# Fitting a nanobody to a glutaredoxin-like domain

A site that mixes hydrophobic and charged groups sets a binder two tasks: cover the nonpolar surface, and give any charge it shields from water a new partner. The glutaredoxin-like domain from Corynebacterium presents such a site, with valine, leucine and alanine side chains lying among acidic and basic ones.

Target sequence: MRRVELMVRESCGSCARVAEQIAPVVAKHGASLSLVDVDKAADPELAMEYGDRLPVVVIDGEEFACWEVDNEDLAAELR

Starting nanobody: QVQLQESGGGLVQPGGSLRLSCAASGTTVRYSFMGWYRQAPGKERELVASIFLSSTTRYAESVEGRFTISRDNVKNTLYLQMNSLKPEDTAMYYCRDRLSDSWGQGTQVTVSS

In silico complex, binder last:
Amino acid sequence: MRRVELMVRESCGSCARVAEQIAPVVAKHGASLSLVDVDKAADPELAMEYGDRLPVVVIDGEEFACWEVDNEDLAAELR
Amino acid sequence: QVQLQESGGGLVQPGGSLRLSCAASGTTVRYSFMGWYRQAPGKERELVASIFLSSTTRYAESVEGRFTISRDNVKNTLYLQMNSLKPEDTAMYYCRDRLSDSWGQGTQVTVSS
Repeated sequence: MRRVELMVRESCGSCARVAEQIAPVVAKHGASLSLVDVDKAADPELAMEYGDRLPVVVIDGEEFACWEVDNEDLAAELR
Repeated sequence: QVQLQESGGGLVQPGGSLRLSCAASGTTVRYSFMGWYRQAPGKERELVASIFLSSTTRYAESVEGRFTISRDNVKNTLYLQMNSLKPEDTAMYYCRDRLSDSWGQGTQVTVSS
């Protein structure tokens, strides 16, 4: 099962919108989707790595997209 | 597997209050994108309130100032505090995990004199 993580923070104006946008695609392809709050995650380096490019889609630990996500591209990746 | 169970609905007079609960399993309410929806007879299901992460909340205009969404991370439970209830709030209320698109079975709220 593919693991999709969306790197987010509270102050990110587009993060909720992107989460809502990708959730149906992730669910349709049997992948899991979780949110990772870069400011509250156990790994304190996440905010440094991702904080200027939120939201960031990470699939099985590898960055797939930042800021915006094309649902067709995401669906193709999860096939 | 995400499972959601609503409770706390009932019959209440106009101006009254209710608190709805949504017990969750298979997801952690602390790190989720969850919401309350309602459906009145003959109408489409509509978003009432949502919470993103810990404190980013959004409300339908018709309930803003009267309803408050919150969560209890220890009990893994989402809440909707409904104050100043009006007859037009009468509906079946549903909890939803927006990440997994999972729904509870609903709890009926009826506001009538």

All structures and binding effects described here are computed, not measured. Residues are numbered sequentially along each chain, without an antibody numbering scheme.

At the start, the nanobody's CDR2 lays Phe52 and Leu53 against target Val8 and Leu35, while its Ser54, Ser55 and Thr56 hydrogen-bond to target Glu10. In CDR3, Arg98 pairs with target Glu20. Each mutant is made from the best design so far, called the incumbent.

## F33Y

With F33Y, predicted binding improves, and the mutant becomes the incumbent. In CDR1, both rings rest on Ala16 and Glu20 of a target helix. The added hydroxyl may suit this partly polar surface, although no new hydrogen bond appears.

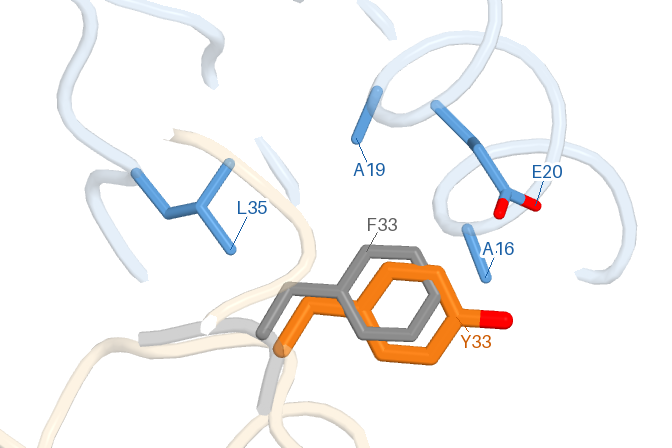
F33Y, with the old side chain in gray, the new one in orange, and target Ala16, Ala19, Glu20 and Leu35 in blue. Dashes in these pictures mark polar contacts in a single prediction; a bond that most other predictions lack is treated as absent in the text.

## Y31K

Where Y31K is made, predicted affinity falls steeply, so the incumbent stays. Tyr31 in CDR1 lies against target Asp37, whereas the lysine mutant cannot be placed reliably. In this background, the ring's packing may matter more than a possible charge pair.

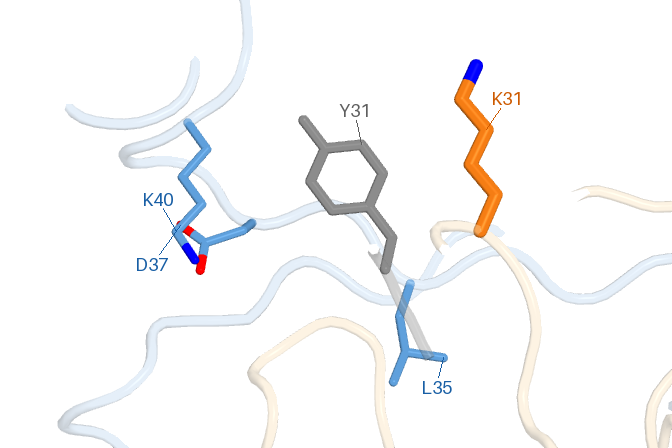
Y31K beside target Leu35, Asp37 and Lys40.

## R30S+L99I

Here R30S+L99I raises modelled binding, and both mutations are kept. Position 30 in CDR1 makes no lasting target contact as either residue. In CDR3, Leu99 touches target Leu35, while Ile99 also reaches Leu33. Wider coverage of this hydrophobic strand is a plausible cause, but neither mutation is tested alone.

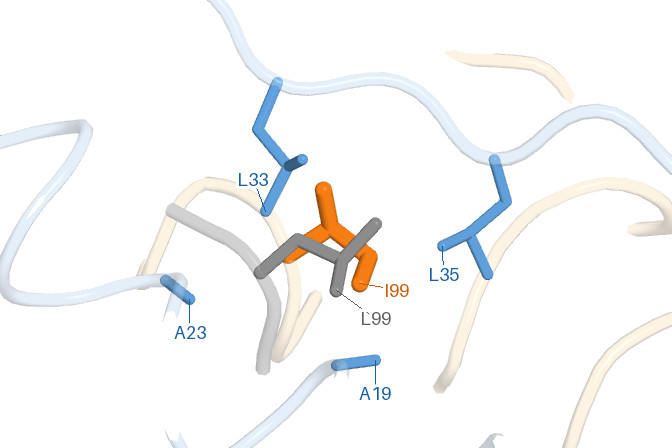
L99I near target Ala19, Ala23, Leu33 and Leu35.

## Y33F+S54E

Next to the incumbent, Y33F+S54E is predicted to bind about equally well, and it is not adopted. Either ring at position 33 meets target Ala16. In CDR2, Glu54 keeps the backbone hydrogen bond to target Glu10 but trades serine's side-chain bonds to Glu10 and Lys40 for a salt bridge with Lys40. Binder Ser32 also settles against target Leu35. A gain from these contacts may offset the loss of tyrosine.

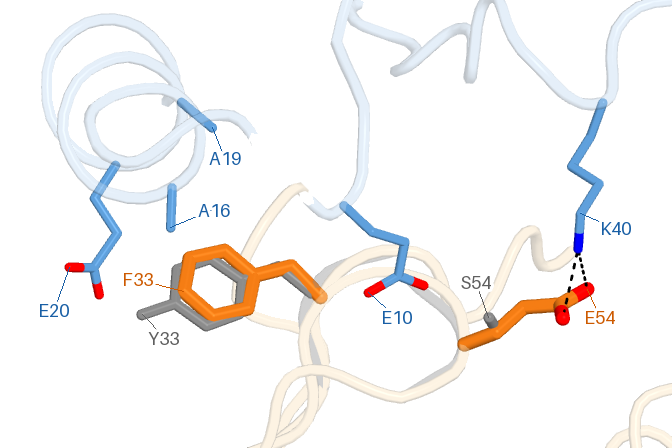
Y33F+S54E with target Glu10, Ala16, Glu20 and Lys40.

## L53Y+S54D

Our model estimates that L53Y+S54D greatly diminishes binding, and the pair is dropped. Binder Leu53 nestles among target Val8, Arg9, Glu10, Leu35 and Asp37, and Ser54 bonds to Glu10 and Lys40. The mutant has no dependable bound structure. Tyrosine might crowd the site, or aspartate might be repelled by Glu10.

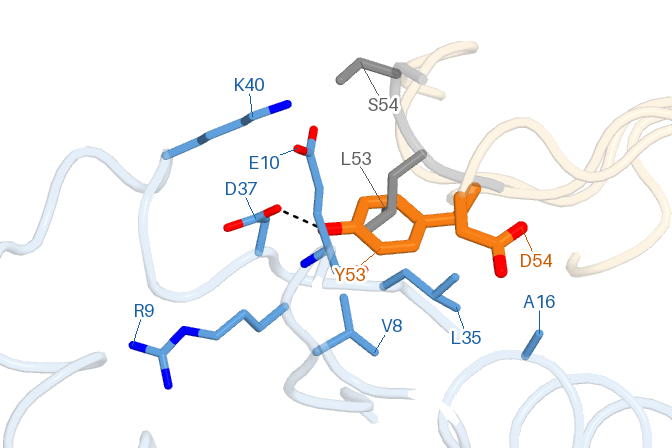
L53Y+S54D among target Val8, Arg9, Glu10, Leu35, Asp37 and Lys40.

## Y33I

With Y33I, computed binding weakens sharply, so Tyr33 remains. Its ring covers target Ala16, while the isoleucine mutant's placement is uncertain. A side chain that branches close to the backbone may be a poor substitute for a flat ring here.

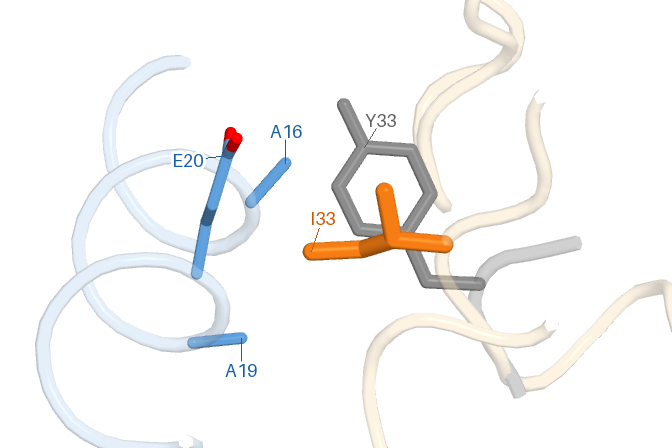
Y33I facing target Ala16, Ala19 and Glu20.

## S32T+T56S

Where S32T+T56S is made, expected affinity drops far below the incumbent's, and neither mutation is kept. Ser32 in CDR1 only grazes target Leu35, while Thr56 in CDR2 hydrogen-bonds to target Glu10. Both replacements retain a hydroxyl, yet no trustworthy complex emerges, so the contacts cannot show which is responsible.

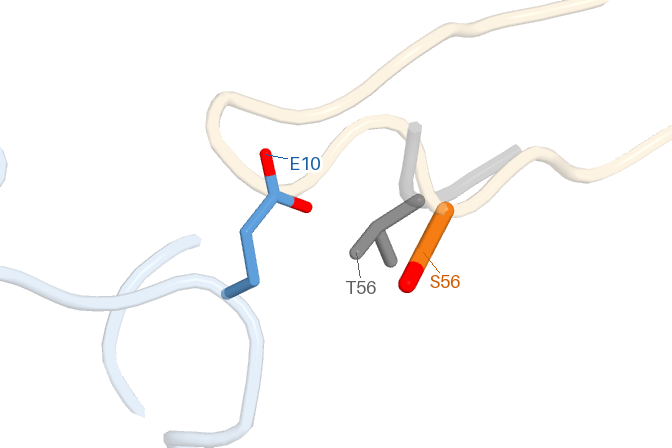
T56S near target Glu10, with the mutant laid onto the earlier design's pose.

## S54E+R98K

Here S54E+R98K raises predicted binding, giving a new incumbent. Glu54 again replaces serine's side-chain hydrogen bonds with a salt bridge to target Lys40, keeping its backbone bond to Glu10. In CDR3, Lys98 preserves arginine's salt bridge to target Glu20. The added charge pair may explain the gain, though Lys98 could contribute.

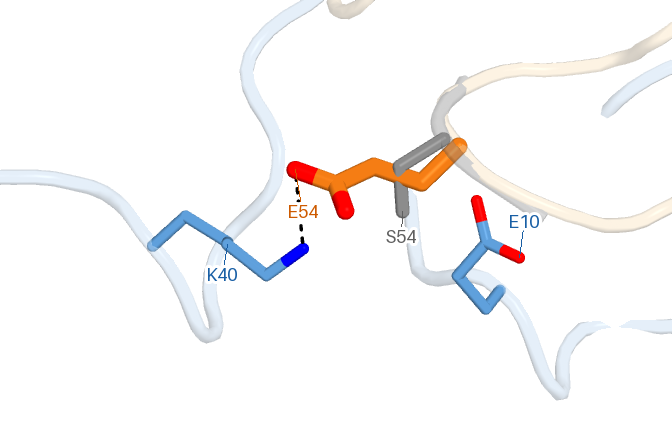
S54E with target Glu10 and Lys40.

## S32F+I99M

Next to the incumbent, S32F+I99M is expected to bind far worse, and it is discarded. Phe32, like serine, only brushes target Leu35. Met99 keeps isoleucine's contacts with target Leu33 and Leu35 and adds Ala19, but binder Leu53 loses Leu35. Extra bulk may be disturbing the neighboring packing.

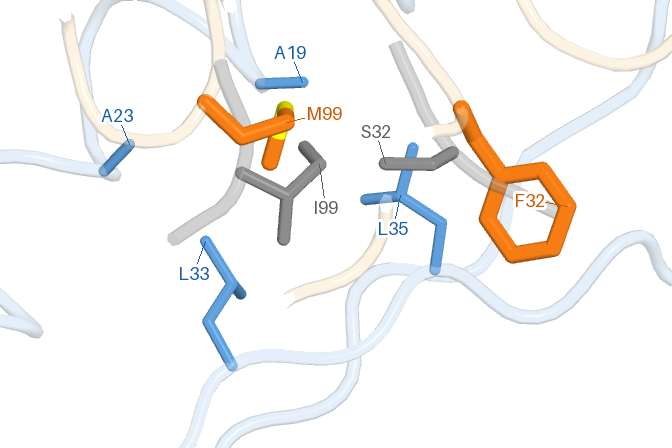
S32F+I99M by target Ala19, Ala23, Leu33 and Leu35.

## Y31K

Our model estimates that Y31K boosts binding in the current background, and it is carried forward. Tyr31 now only skims target Leu35, as does Lys31, so direct contacts do not explain the gain. When this mutation was first tried, the ring lay against target Asp37, and without that role it may be easier to replace. A mutation's effect depends on the sequence around it.

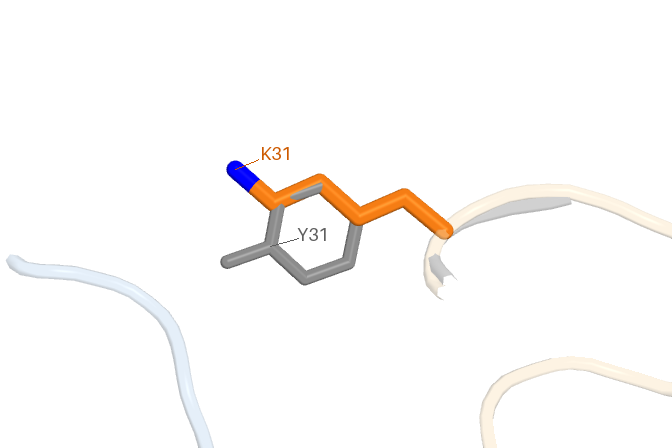
Y31K, with no target residue close enough to be drawn.

## I99V

With I99V, modelled binding holds roughly steady, and the incumbent is unchanged. Valine touches target Leu33 and Leu35 just as isoleucine does, and binder Arg96 gains a salt bridge to target Glu20. Isoleucine's extra carbon appears dispensable.

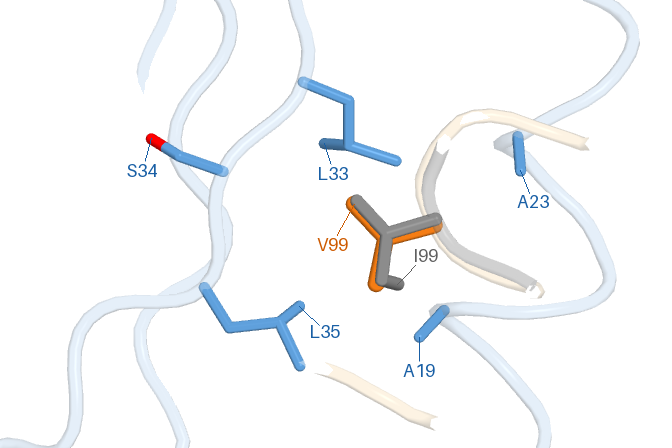
I99V alongside target Ala19, Ala23, Leu33 and Leu35.

## Y33L+T56S+K98I

Where Y33L+T56S+K98I is made, predicted affinity is about preserved, and the incumbent stays. Leu33 keeps the contact with target Ala16 and adds Glu20, while Ile98 touches Glu20 without lysine's salt bridge. Ser56 retains only its backbone bond to target Glu10, and binder Leu53 loses target Val8 and Arg9. Nonpolar packing on the helix may compensate for these losses.

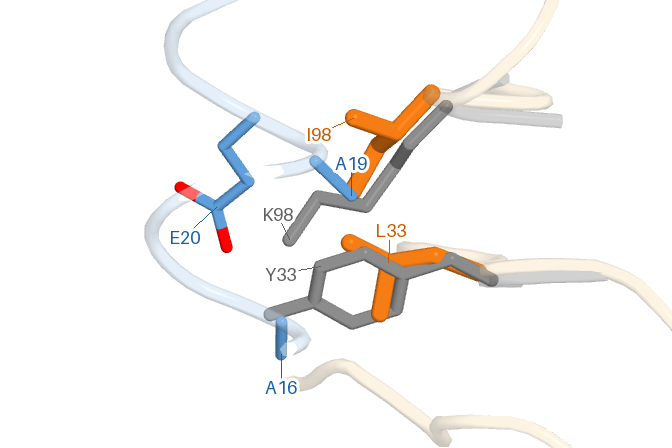
Y33L and K98I with target Ala16, Ala19 and Glu20.

## I99V+S100A+D101V

Here I99V+S100A+D101V raises computed binding, and all three CDR3 mutations are adopted. Val99 still covers target Leu33 and Leu35, and position 100 has no persistent contact before or after. Asp101 has none either, but Val101 reaches target Ala23. Since I99V alone changes little, the gain probably involves the other two, perhaps through this new hydrophobic contact.

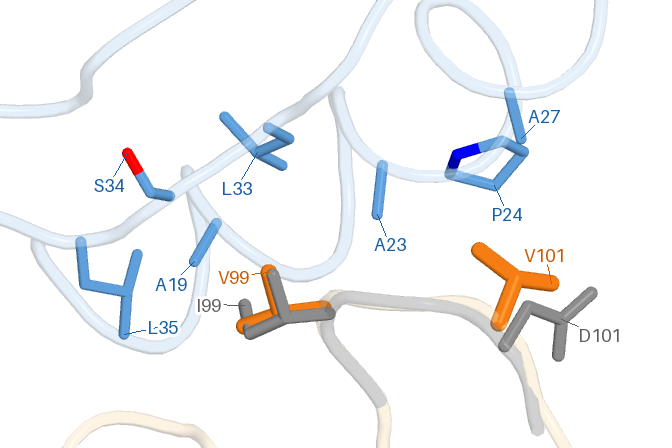
I99V and D101V near target Ala23, Pro24, Ala27, Leu33 and Leu35.

## F52W+L53M

Next to the incumbent, F52W+L53M is modelled as binding about equally well, and it is not retained. Trp52 keeps phenylalanine's contacts with target Val8, Cys15, Ala16 and Leu35, adds Glu10 and Ala19, and hydrogen-bonds to the backbone of Arg9 and Glu10. Binder Val101 also reaches target Ala27. Met53, however, gives up leucine's contacts with Arg9 and Glu10, so gains and losses may cancel.

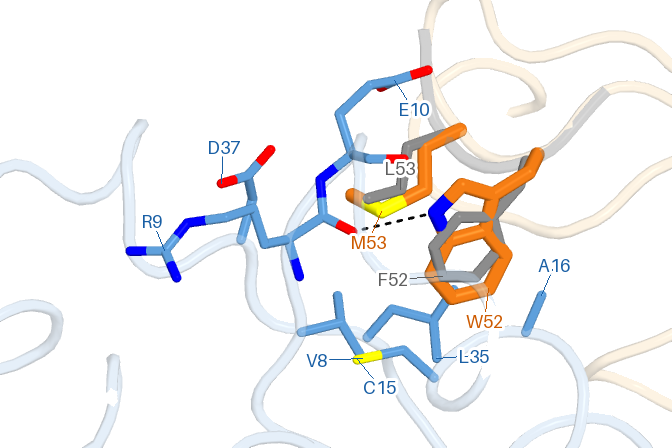
F52W+L53M among target Val8, Arg9, Glu10, Cys15, Ala16, Leu35 and Asp37.

## S55P

Our model estimates that S55P severely diminishes binding, so serine stays. Ser55 bonds to target Glu10 through both backbone and side chain. Proline, having neither an amide hydrogen nor a hydroxyl, hardly meets it. Binder Leu53 also loses target Val8, Leu35 and Asp37, suggesting a wider shift of CDR2.

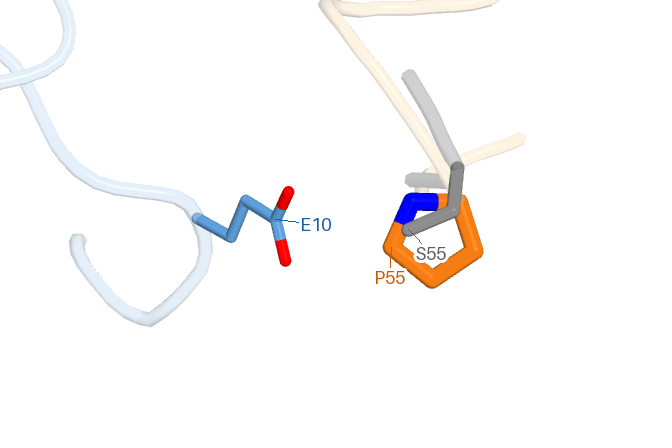
S55P next to target Glu10.

## Y33M+E54D

With Y33M+E54D, predicted binding weakens greatly, and the mutant is set aside. The nanobody sits differently: position 33 leaves target Ala16 for Glu45, Leu46, Glu49 and Tyr50. Asp54 makes no stable contact, whereas Glu54 holds target Glu10 and Lys40. Losing the ring, shortening the acid, or both may undermine the original arrangement.

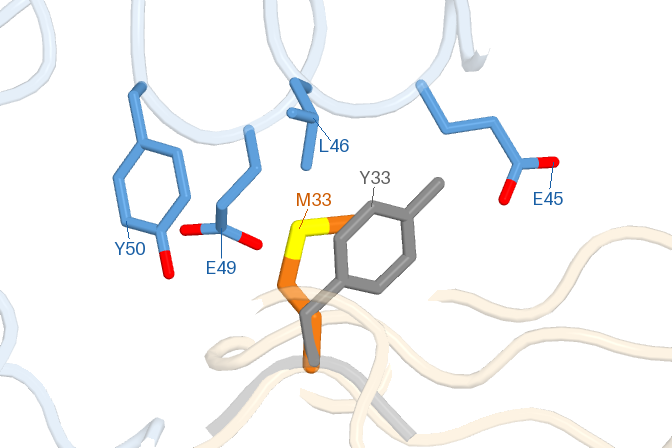
Y33M with target Glu45, Leu46, Glu49 and Tyr50, the old binder laid onto the new pose.

## L53W+S55R

Where L53W+S55R is made, computed affinity plunges, and the incumbent stands. Trp53 keeps target Leu35 and Asp37, hydrogen-bonding to the latter, but loses Val8, Arg9 and Glu10. Arg55 retains only its backbone bond to target Glu10. Binder Glu54 and Thr56 also lose hydrogen bonding to Glu10, and Glu54 now brings its negative charge close to that acid. The larger side chains probably distort the loop.

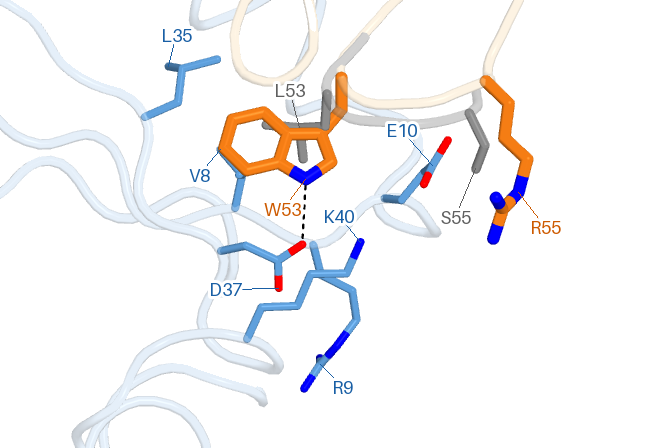
L53W+S55R with target Val8, Arg9, Glu10, Leu35, Asp37 and Lys40.

## K31F

Here K31F lowers predicted binding, so lysine is retained. Lys31 lightly touches target Leu35, while Phe31 finds no consistent partner. Binder Ser32 gains packing with Leu35 and Tyr33 a hydrogen bond to target Glu20, but Thr56 loses its bond to the backbone of target Glu10. These mixed changes do not clearly explain the decline.

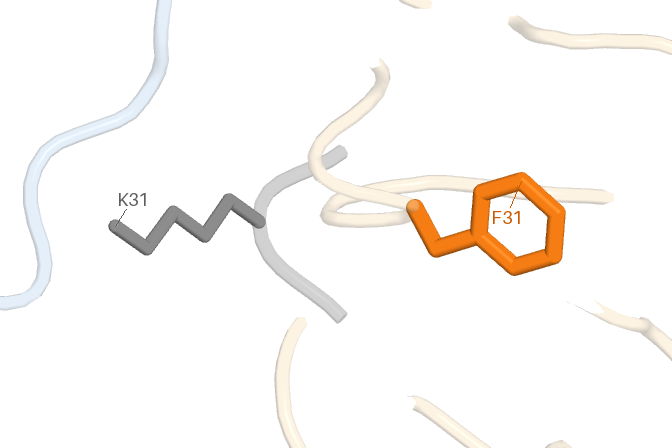
K31F, with the old binder laid onto the new pose and no target residue close enough to be drawn.

## R30S+Y31K+F33Y+S54E+R98K+L99V+S100A+D101V

The best design overall carries these mutations. It is predicted to bind far better than the starting nanobody, and its interface is modelled with confidence.

Final sequence: QVQLQESGGGLVQPGGSLRLSCAASGTTVSKSYMGWYRQAPGKERELVASIFLESTTRYAESVEGRFTISRDNVKNTLYLQMNSLKPEDTAMYYCRDKVAVSWGQGTQVTVSS

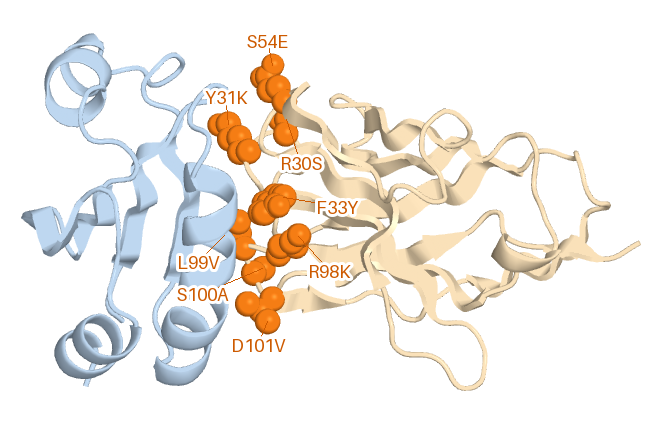
The whole final complex, with the target in pale blue, the binder in pale orange, and side chains that differ from the start as orange spheres.

## What this target wants from a binder

The predictions favor an interface centered on CDR2. Hydrophobic Phe52 and Leu53 cover target Val8 and Leu35, with tryptophan and methionine tolerated as a pair. The backbone of binder positions 54 to 56, helped by small hydroxyl side chains at 55 and 56, holds target Glu10, while Glu54 reaches target Lys40.

Around this core, they favor tyrosine at 33 over target Ala16 and lysine at 98 beside Glu20, though leucine and isoleucine serve there in one combination. Compact branched residues suit position 99, against target Leu33 and Leu35, and position 101, against Ala23. Lysine at 31 is favored only in the later background.

The predictions argue against proline at 55, isoleucine at 33 and phenylalanine at 31. They also disfavor large aromatics at 53, aspartate at 54 and larger residues at 32, although those warnings come only from paired mutations.